# Reading the interface of a minibinder for a DjlA-type domain

Target sequence: MANIFRAARESLAEKLERHRNKPFLEAMMAATALLAHADEEIGLSERLALDFILENVNELKLFDVHQAVNLFRDWGNAIKKDFGTAKKQVLKAVAKFSGDEEKASLLVRASILIAKADGDFNEPEQKVIDELCQVLCLESSAVCHFEPEEEGGA

Starting binder: SSLEEMDEFLSEAEKLLEEIRRRNGRSSRSKAFIKLVVAILILIIIIKFANNEDAAAREAARR

Predicted starting complex, target first:
Amino acid sequence: MANIFRAARESLAEKLERHRNKPFLEAMMAATALLAHADEEIGLSERLALDFILENVNELKLFDVHQAVNLFRDWGNAIKKDFGTAKKQVLKAVAKFSGDEEKASLLVRASILIAKADGDFNEPEQKVIDELCQVLCLESSAVCHFEPEEEGGA
Amino acid sequence: SSLEEMDEFLSEAEKLLEEIRRRNGRSSRSKAFIKLVVAILILIIIIKFANNEDAAAREAARR
Repeated sequence: MANIFRAARESLAEKLERHRNKPFLEAMMAATALLAHADEEIGLSERLALDFILENVNELKLFDVHQAVNLFRDWGNAIKKDFGTAKKQVLKAVAKFSGDEEKASLLVRASILIAKADGDFNEPEQKVIDELCQVLCLESSAVCHFEPEEEGGA
Repeated sequence: SSLEEMDEFLSEAEKLLEEIRRRNGRSSRSKAFIKLVVAILILIIIIKFANNEDAAAREAARR
């Protein structure tokens, strides 16, 4: 009983917080799908392993992991169907953070870690990282700040 | 600083990756699946970090 009412109140606060972070979730999943496009198959055993992870991480109540998984699959399907169009849409979702240096830098750093996740950081993945930096208005020093004063005014 | 916290975040993610690889036994898993799992873990860590900052701010205010 108390969990249901507390969950309802916390769900409202968490929903407001998740809504604020939803564009970042979408950008992360889009970048992930683009990085992974060369290997799109997620079989039954991988889905079962993912379910195991989801059941054993309490922090999953803090954001909609099912939405993240669905976004990844939807992006992967779009990439498989029409890579050029899908990539443009991925970069558009990422570009929403071009004015937010902190989140843009976080997104790029996370994307690098994701690219290295399978122990292989190849040229297609490096190109994706470069394109993420480009749409985020980050230089090749990438995670560095650099916009501090180009518009300082006066 | 944020860079130090980011390094700690990345180090934690790498530890989780090693744990997943160790449990796999046969690392013939899809590269897409591995990247998906890593992305989810990173999102969890980011949200957990943001919550810790809120808790620290409340603690400092309460003093």

The target was a bacterial co-chaperone DjlA N-terminal domain-containing protein. Its site combined hydrophobic helical surfaces, including Met28, Leu50, Phe72 and Ile114, with charged residues and loops around His19, Glu40 and Asp118. The 63-residue minibinder had two helices joined by a loop and began without a reliable docked pose.

All structures and binding outcomes here were computed, and none was measured. Mutations always refer to the binder, and each design was compared with the parent sequence, meaning the best one up to that point.

## The connecting loop and the middle of helix 2

Design 1, S11D+R29Y, was predicted to bind better than the parent sequence. A credible pose emerged, yet neither Asp11 in helix 1 nor Tyr29 in the loop touched the target consistently, so their contacts did not explain the gain. Both mutations were kept.

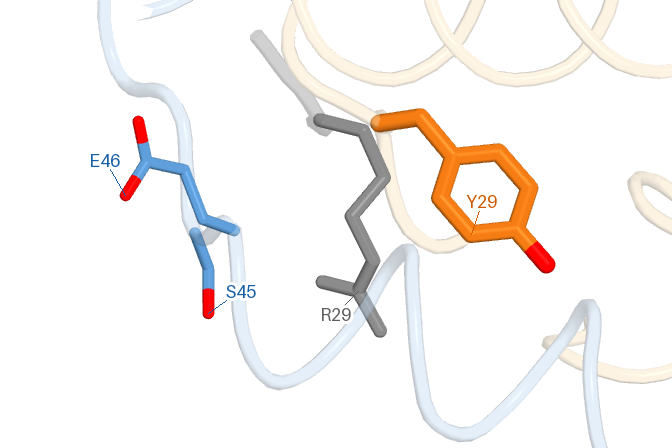
R29Y near target Ser45 and Glu46, with the old side chain gray, the new one orange and target residues blue. Each close-up shows one of several predicted models, with close polar atoms joined by dashes; the discussion ignores those that don't recur across predictions.

With L43G in design 2, the modelled association was about as strong as before. Binder Leu43, in helix 2, had rested against target Phe24, Leu25 and Met28, whereas glycine only grazed Met28 and Phe63. The binder shifted and its loop picked up target Glu46, which may have offset the lost packing. The parent sequence stood.

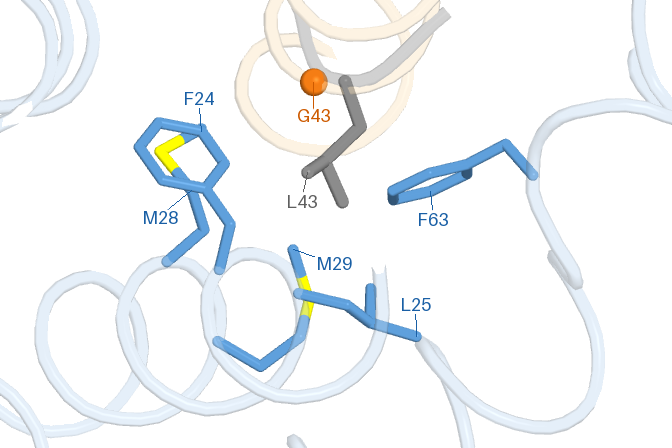
L43G with target Phe24, Leu25, Met28, Met29 and Phe63.

For design 3, I40K, the predicted effect on binding was unfavorable. Binder Ile40 had packed against target Ile53 and Val65, and with lysine no dependable pose remained. Placing a charge against this hydrophobic surface was probably costly, and the mutation was dropped.

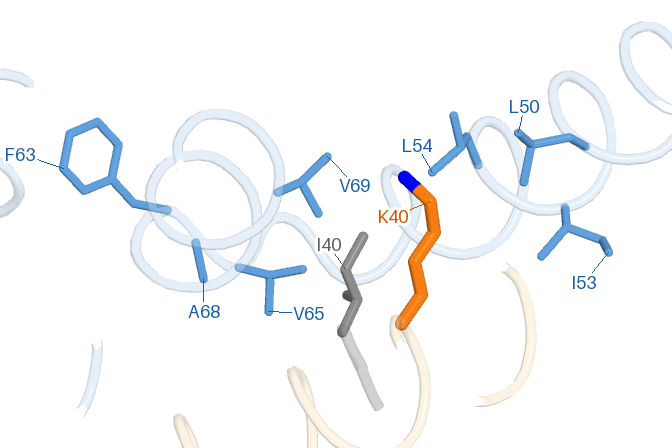
I40K among target Leu50, Ile53, Leu54, Phe63 and Val65.

## Along both helices

The model said that design 4, L3V+I45A+N51R, strengthened the interface. Val3 lost leucine's faint contact with target Arg109, position 45 stayed off the target, and Arg51 newly brushed target Glu17 and Leu62. Elsewhere, binder Ile20 reached target Ile53 and binder Arg26 formed a salt bridge with target Glu46. The benefit may have been indirect, and all three mutations were carried forward.

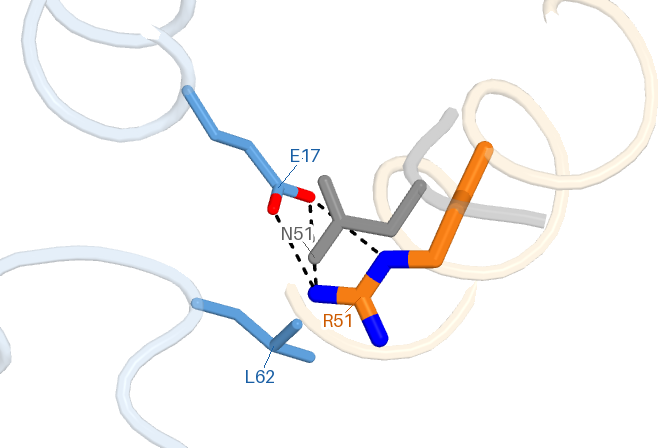
N51R near target Glu17 and Leu62.

Carrying E19Q+A39D+I40Y+D54F, the design 5 complex appeared far less stable in the prediction. It lost its defined pose and was discarded. Binder positions 19 and 54 had made no lasting contact, but Ala39 had sat against target Thr32 and Ile114, and Ile40 against Val65. A buried carboxylate or an oversized ring was a plausible cause, though neither was tested alone.

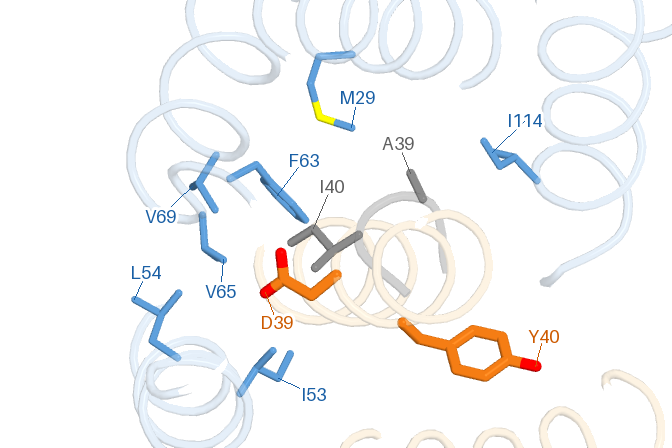
A39D and I40Y laid onto the earlier pose, near target Met29, Ile53, Val65 and Ile114.

Design 6, D7N+L36T+I46T+D54E, enhanced predicted binding and became the parent sequence. Binder Asn7 hydrogen-bonded to target Arg109, which aspartate had not engaged. Thr36 kept leucine's contact with target Leu50 but gave up Ile42 and Phe72. Thr46 retained target Phe24 and exchanged Leu106 for Leu25 and Met28, while Glu54 just reached target Arg18.

The pose also moved, bringing binder Val3 and Met6 onto target Leu106. Smaller side chains on helix 2 may have allowed this reseating, but no single mutation could be credited.

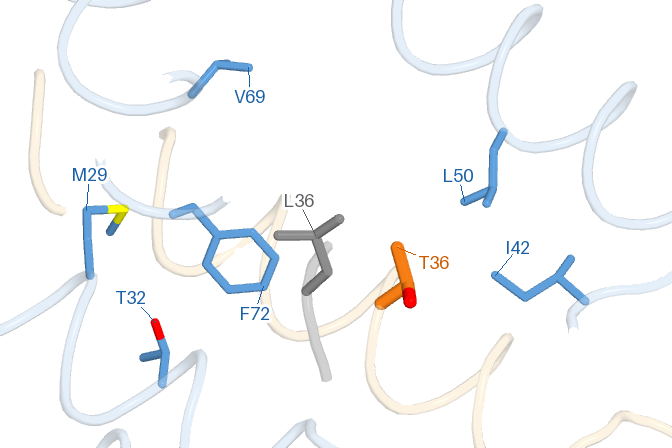
L36T with target Thr32, Ile42, Leu50 and Phe72.

## The loop and the start of helix 2

Predicted binding of design 7, S30T+I40G, was on par with the parent sequence, which was retained. Thr30 lost serine's hydrogen bonds to target Glu46, and Gly40 traded isoleucine's packing on target Leu54 for a glancing contact with Leu50. A new salt bridge from binder Lys35 to target Asp39 perhaps compensated. In this pair, at least, shrinking position 40 was tolerated.

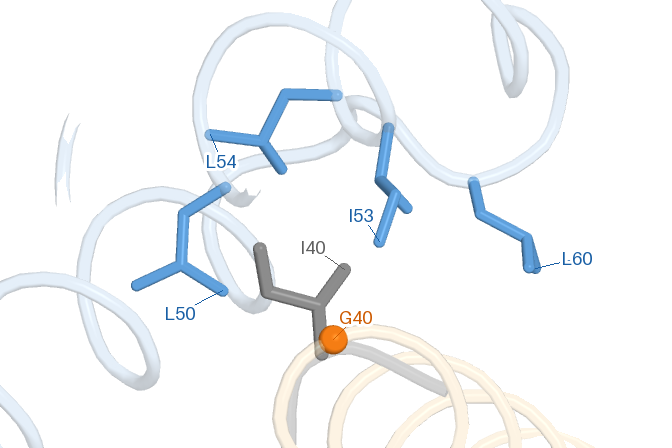
I40G near target Leu50, Ile53, Leu54 and Leu60.

In design 8, I34Y, the computed association was far stronger, and the mutation was kept. Binder Ile34 had touched target Ala117, and tyrosine extended that contact to Asp118. A broad ring with a polar tip probably suited this partly charged loop. Binder Arg21 also gained a hydrogen bond to the backbone of target Ala117, and binder Ile20 and Tyr29 settled against target Ile53 and Ala49.

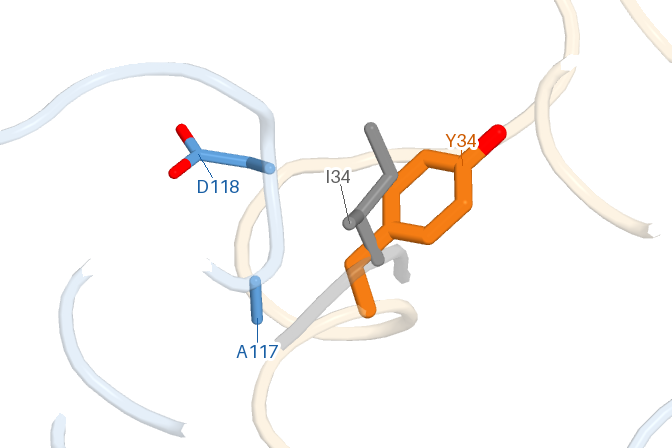
I34Y beside target Ala117 and Asp118.

For design 9, A32S+K48E, the predicted effect was unfavorable, and neither mutation was adopted. Binder Ala32 had only skimmed target Ala38, Glu40 and Ile42, while serine hydrogen-bonded to the Glu40 backbone. Binder Lys48 had paired with target Glu59 and leaned on Leu62, and glutamate lost both contacts. Charge repulsion could have contributed, but the two effects were not separable here.

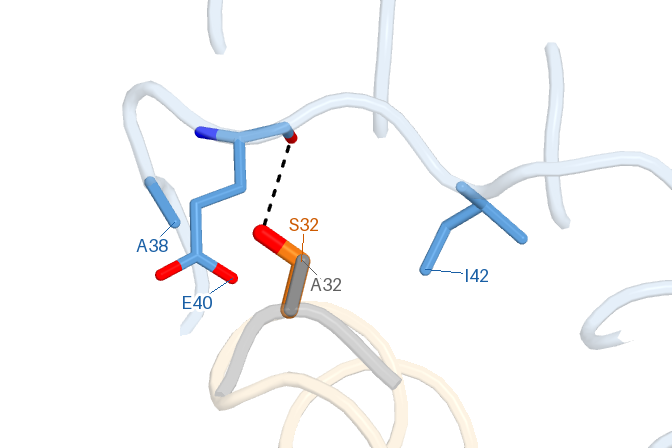
A32S with target Ala38, Glu40 and Ile42.

## Helix 2 and its flanks

Design 10 revisited L43G, which the model now said greatly weakened the interface. Binder Leu43 had come to lie against target Met29 and Phe63, and glycine barely reached Leu25, Met29 and Ala68. It probably left a cavity and made the helix more flexible. Unlike the earlier pose, this one apparently could not compensate, so leucine stayed.

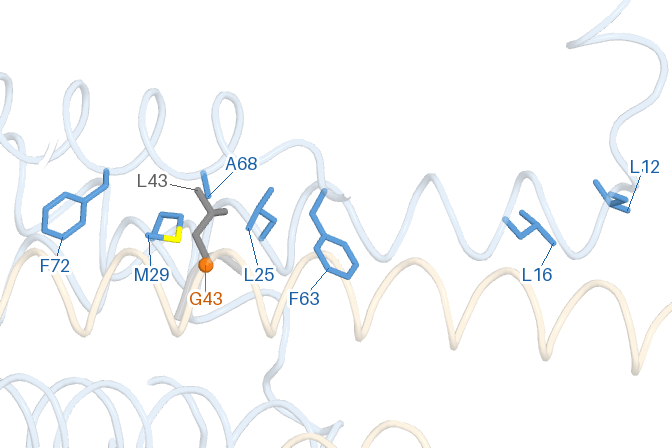
L43G among target Leu25, Met29, Phe63 and Ala68.

With A32S+R62A, the modelled complex of design 11 looked much less stable and was rejected. Ser32 kept only a faint contact with target Ile42, and position 62 stayed off the target either way. Binder Ile20 and Phe33 lost target Ile53, and binder Lys35 lost its hydrogen bond to the Ile114 backbone, suggesting a disturbance beyond the mutated residues.

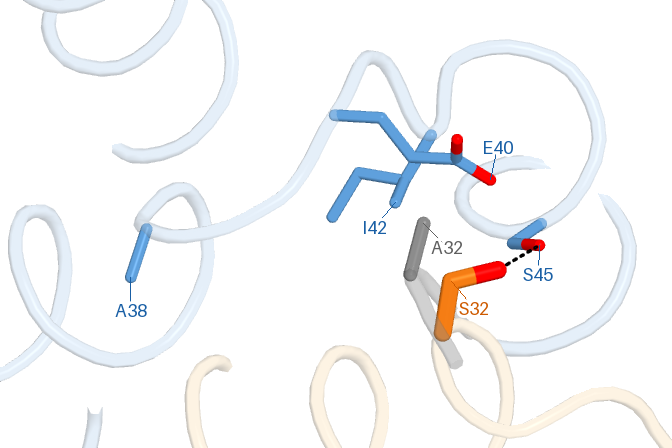
A32S near target Ala38, Glu40, Ile42 and Ser45.

Design 12, S27A+K48E, diminished predicted binding and was set aside. Loop position 27 made no stable contact as either residue. Glu48 again lost the salt bridge to target Glu59 and only brushed Leu62. Facing an acidic residue with another acid was the likelier cause, although K48E was not tested alone.

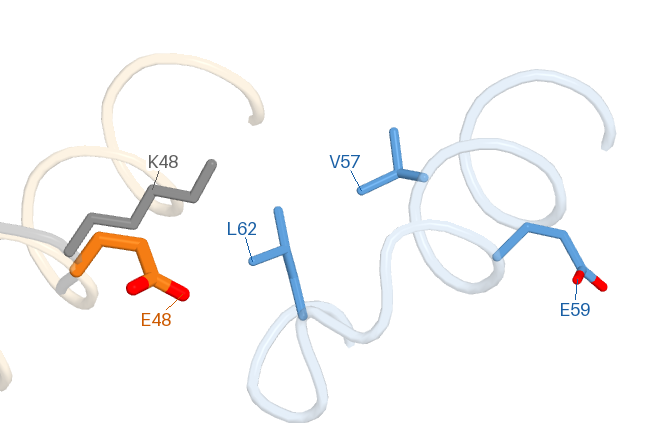
K48E with target Val57, Glu59 and Leu62.

Design 13, A32S alone, was predicted to bind far worse than the parent sequence and was dropped. Serine replaced alanine's light contacts with a hydrogen bond to the target's Glu40 backbone, but binder Ile40 and Leu43 both lost target Phe63. Serine favors helices less than alanine does and may have altered how helix 2 sat. Why the loss was milder alongside K48E remained unclear.

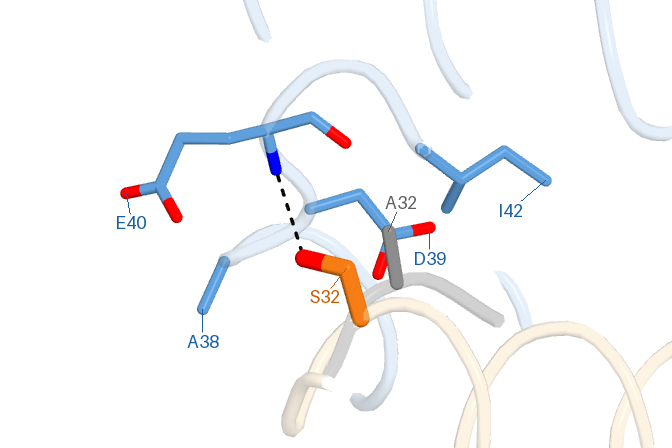
A32S beside target Ala38, Asp39, Glu40 and Ile42.

In design 14, L16F+I42V, the computed association was far weaker, so neither mutation was kept. Binder Phe16 packed on target Ile53, as leucine had. Val42 kept target Met28 and Ala110 but touched Thr32 in place of Ile114. Valine may have underfilled that pocket, or the ring may have crowded its neighbors, since binder Phe33 lost target Ile53.

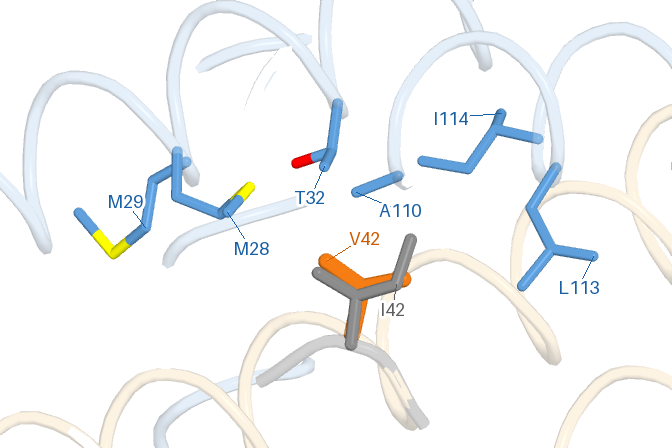
I42V among target Met28, Thr32, Ala110 and Ile114.

For design 15, R62A, the predicted effect was neutral, and the parent sequence stood. Neither side chain engaged the target from this position near the binder's C-terminus. This pointed to A32S as the main problem in design 11.

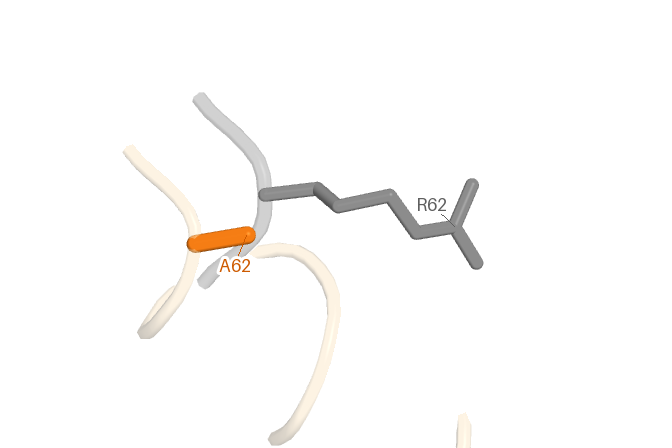
R62A, with no target residue close enough to be drawn.

## Helix 1 and the far end of helix 2

The model said that design 16, L10F+L17I+S30E+E54Q, sharply weakened the interface. Binder Phe10 spread beyond leucine's contact with target Arg109 to Leu106, Ala110 and Leu113, while Ile17 stayed on Ala117. Glu30 lost serine's hydrogen bonds to target Glu46. Gln54 merely grazed target Asn21, whereas glutamate had hydrogen-bonded to His19 and the Arg20 backbone.

The pose shifted, and the design was discarded. Lost polar anchors may have outweighed the added packing, or the larger ring may itself have displaced the binder.

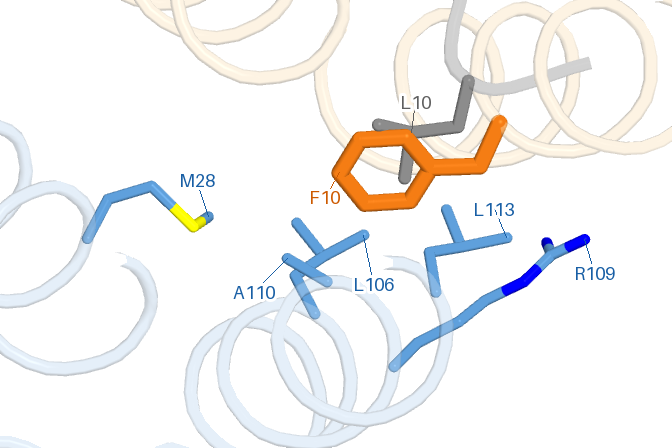
L10F with target Leu106, Arg109, Ala110 and Leu113.

Carrying A13I+A50V, the predicted complex of design 17 appeared less stable and was not kept. Binder Ile13 packed on target Leu113, which alanine had barely reached, and Val50 added target Asn21 to the existing His19 contact. However, binder Phe33 lost target Ile53 and binder Leu43 lost Phe63. The bulkier, beta-branched residues may have nudged the helices out of their fit.

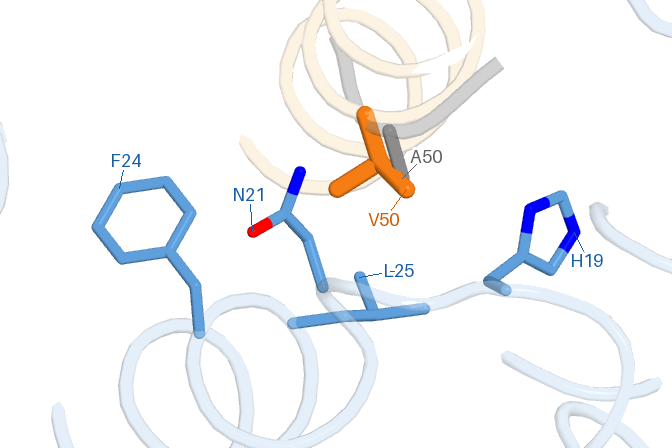
A50V near target His19, Asn21, Phe24 and Leu25.

Design 18, R51A+E53Y, greatly diminished predicted binding and was rejected. Binder Ala51 kept little of arginine's packing against target His19. Tyr53 lay against target Arg20 and Asn21 but gave up glutamate's salt bridge to Lys103. Long, charged side chains seemed to suit this polar edge, though either mutation could have caused the loss.

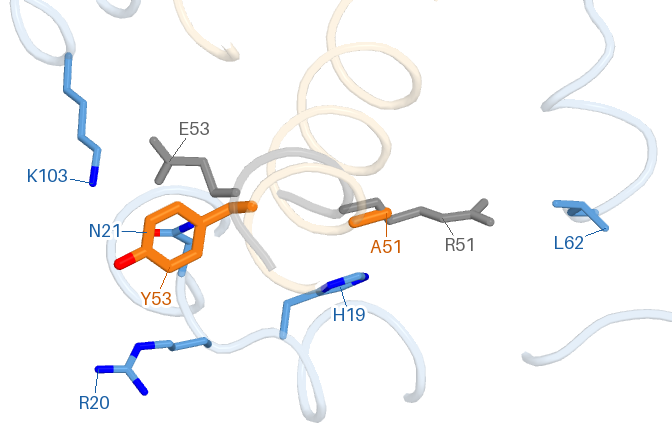
R51A and E53Y with target His19, Arg20, Asn21 and Lys103.

## What this target wants from a binder

The best sequence was design 8, combining S11D+R29Y, L3V+I45A+N51R, D7N+L36T+I46T+D54E and I34Y. It had a confidently modelled interface and was predicted to bind far better than the start.

Final binder: SSVEEMNEFLDEAEKLLEEIRRRNGRSSYSKAFYKTVVAILILIATIKFARNEEAAAREAARR

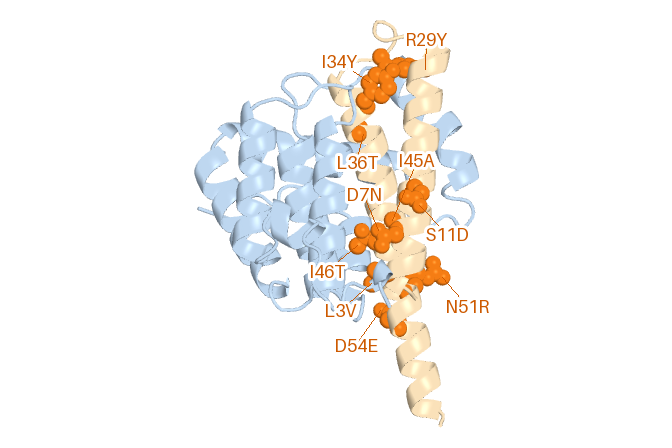
The final complex, with the target pale blue, the binder pale orange and side chains that differ from the start as orange spheres.

The predictions favored a hydrophobic helix 2 lying across the target. Binder Phe33 covered target Leu50 and Ile53, Ile40 and Leu43 met Phe63, and Ile42 sat against Met28, Ala110 and Ile114. Single mutations gave the clearest support for tyrosine at binder position 34 against the Ala117–Asp118 loop, alanine at 32 and, in the final pose, leucine at 43.

Around that core, the models favored complementary polar side chains, though this evidence came from combined mutations and modelled contacts. Binder Asn7, Asp11 and Glu14 engaged target Arg109, and binder Ser30 hydrogen-bonded to target Glu46. Binder Lys35, Lys48 and Glu53 paired with target Glu125, Glu59 and Lys103, respectively, while binder Arg51 and Glu54 held target His19.

The predictions argued against lysine at binder position 40, serine at 32 and glycine at 43 in the final pose. Less directly, they disfavored acids at 30, 39 or 48 and extra bulk at 13 or 50. An added contact was of little predicted value when it came at the expense of the surrounding fit.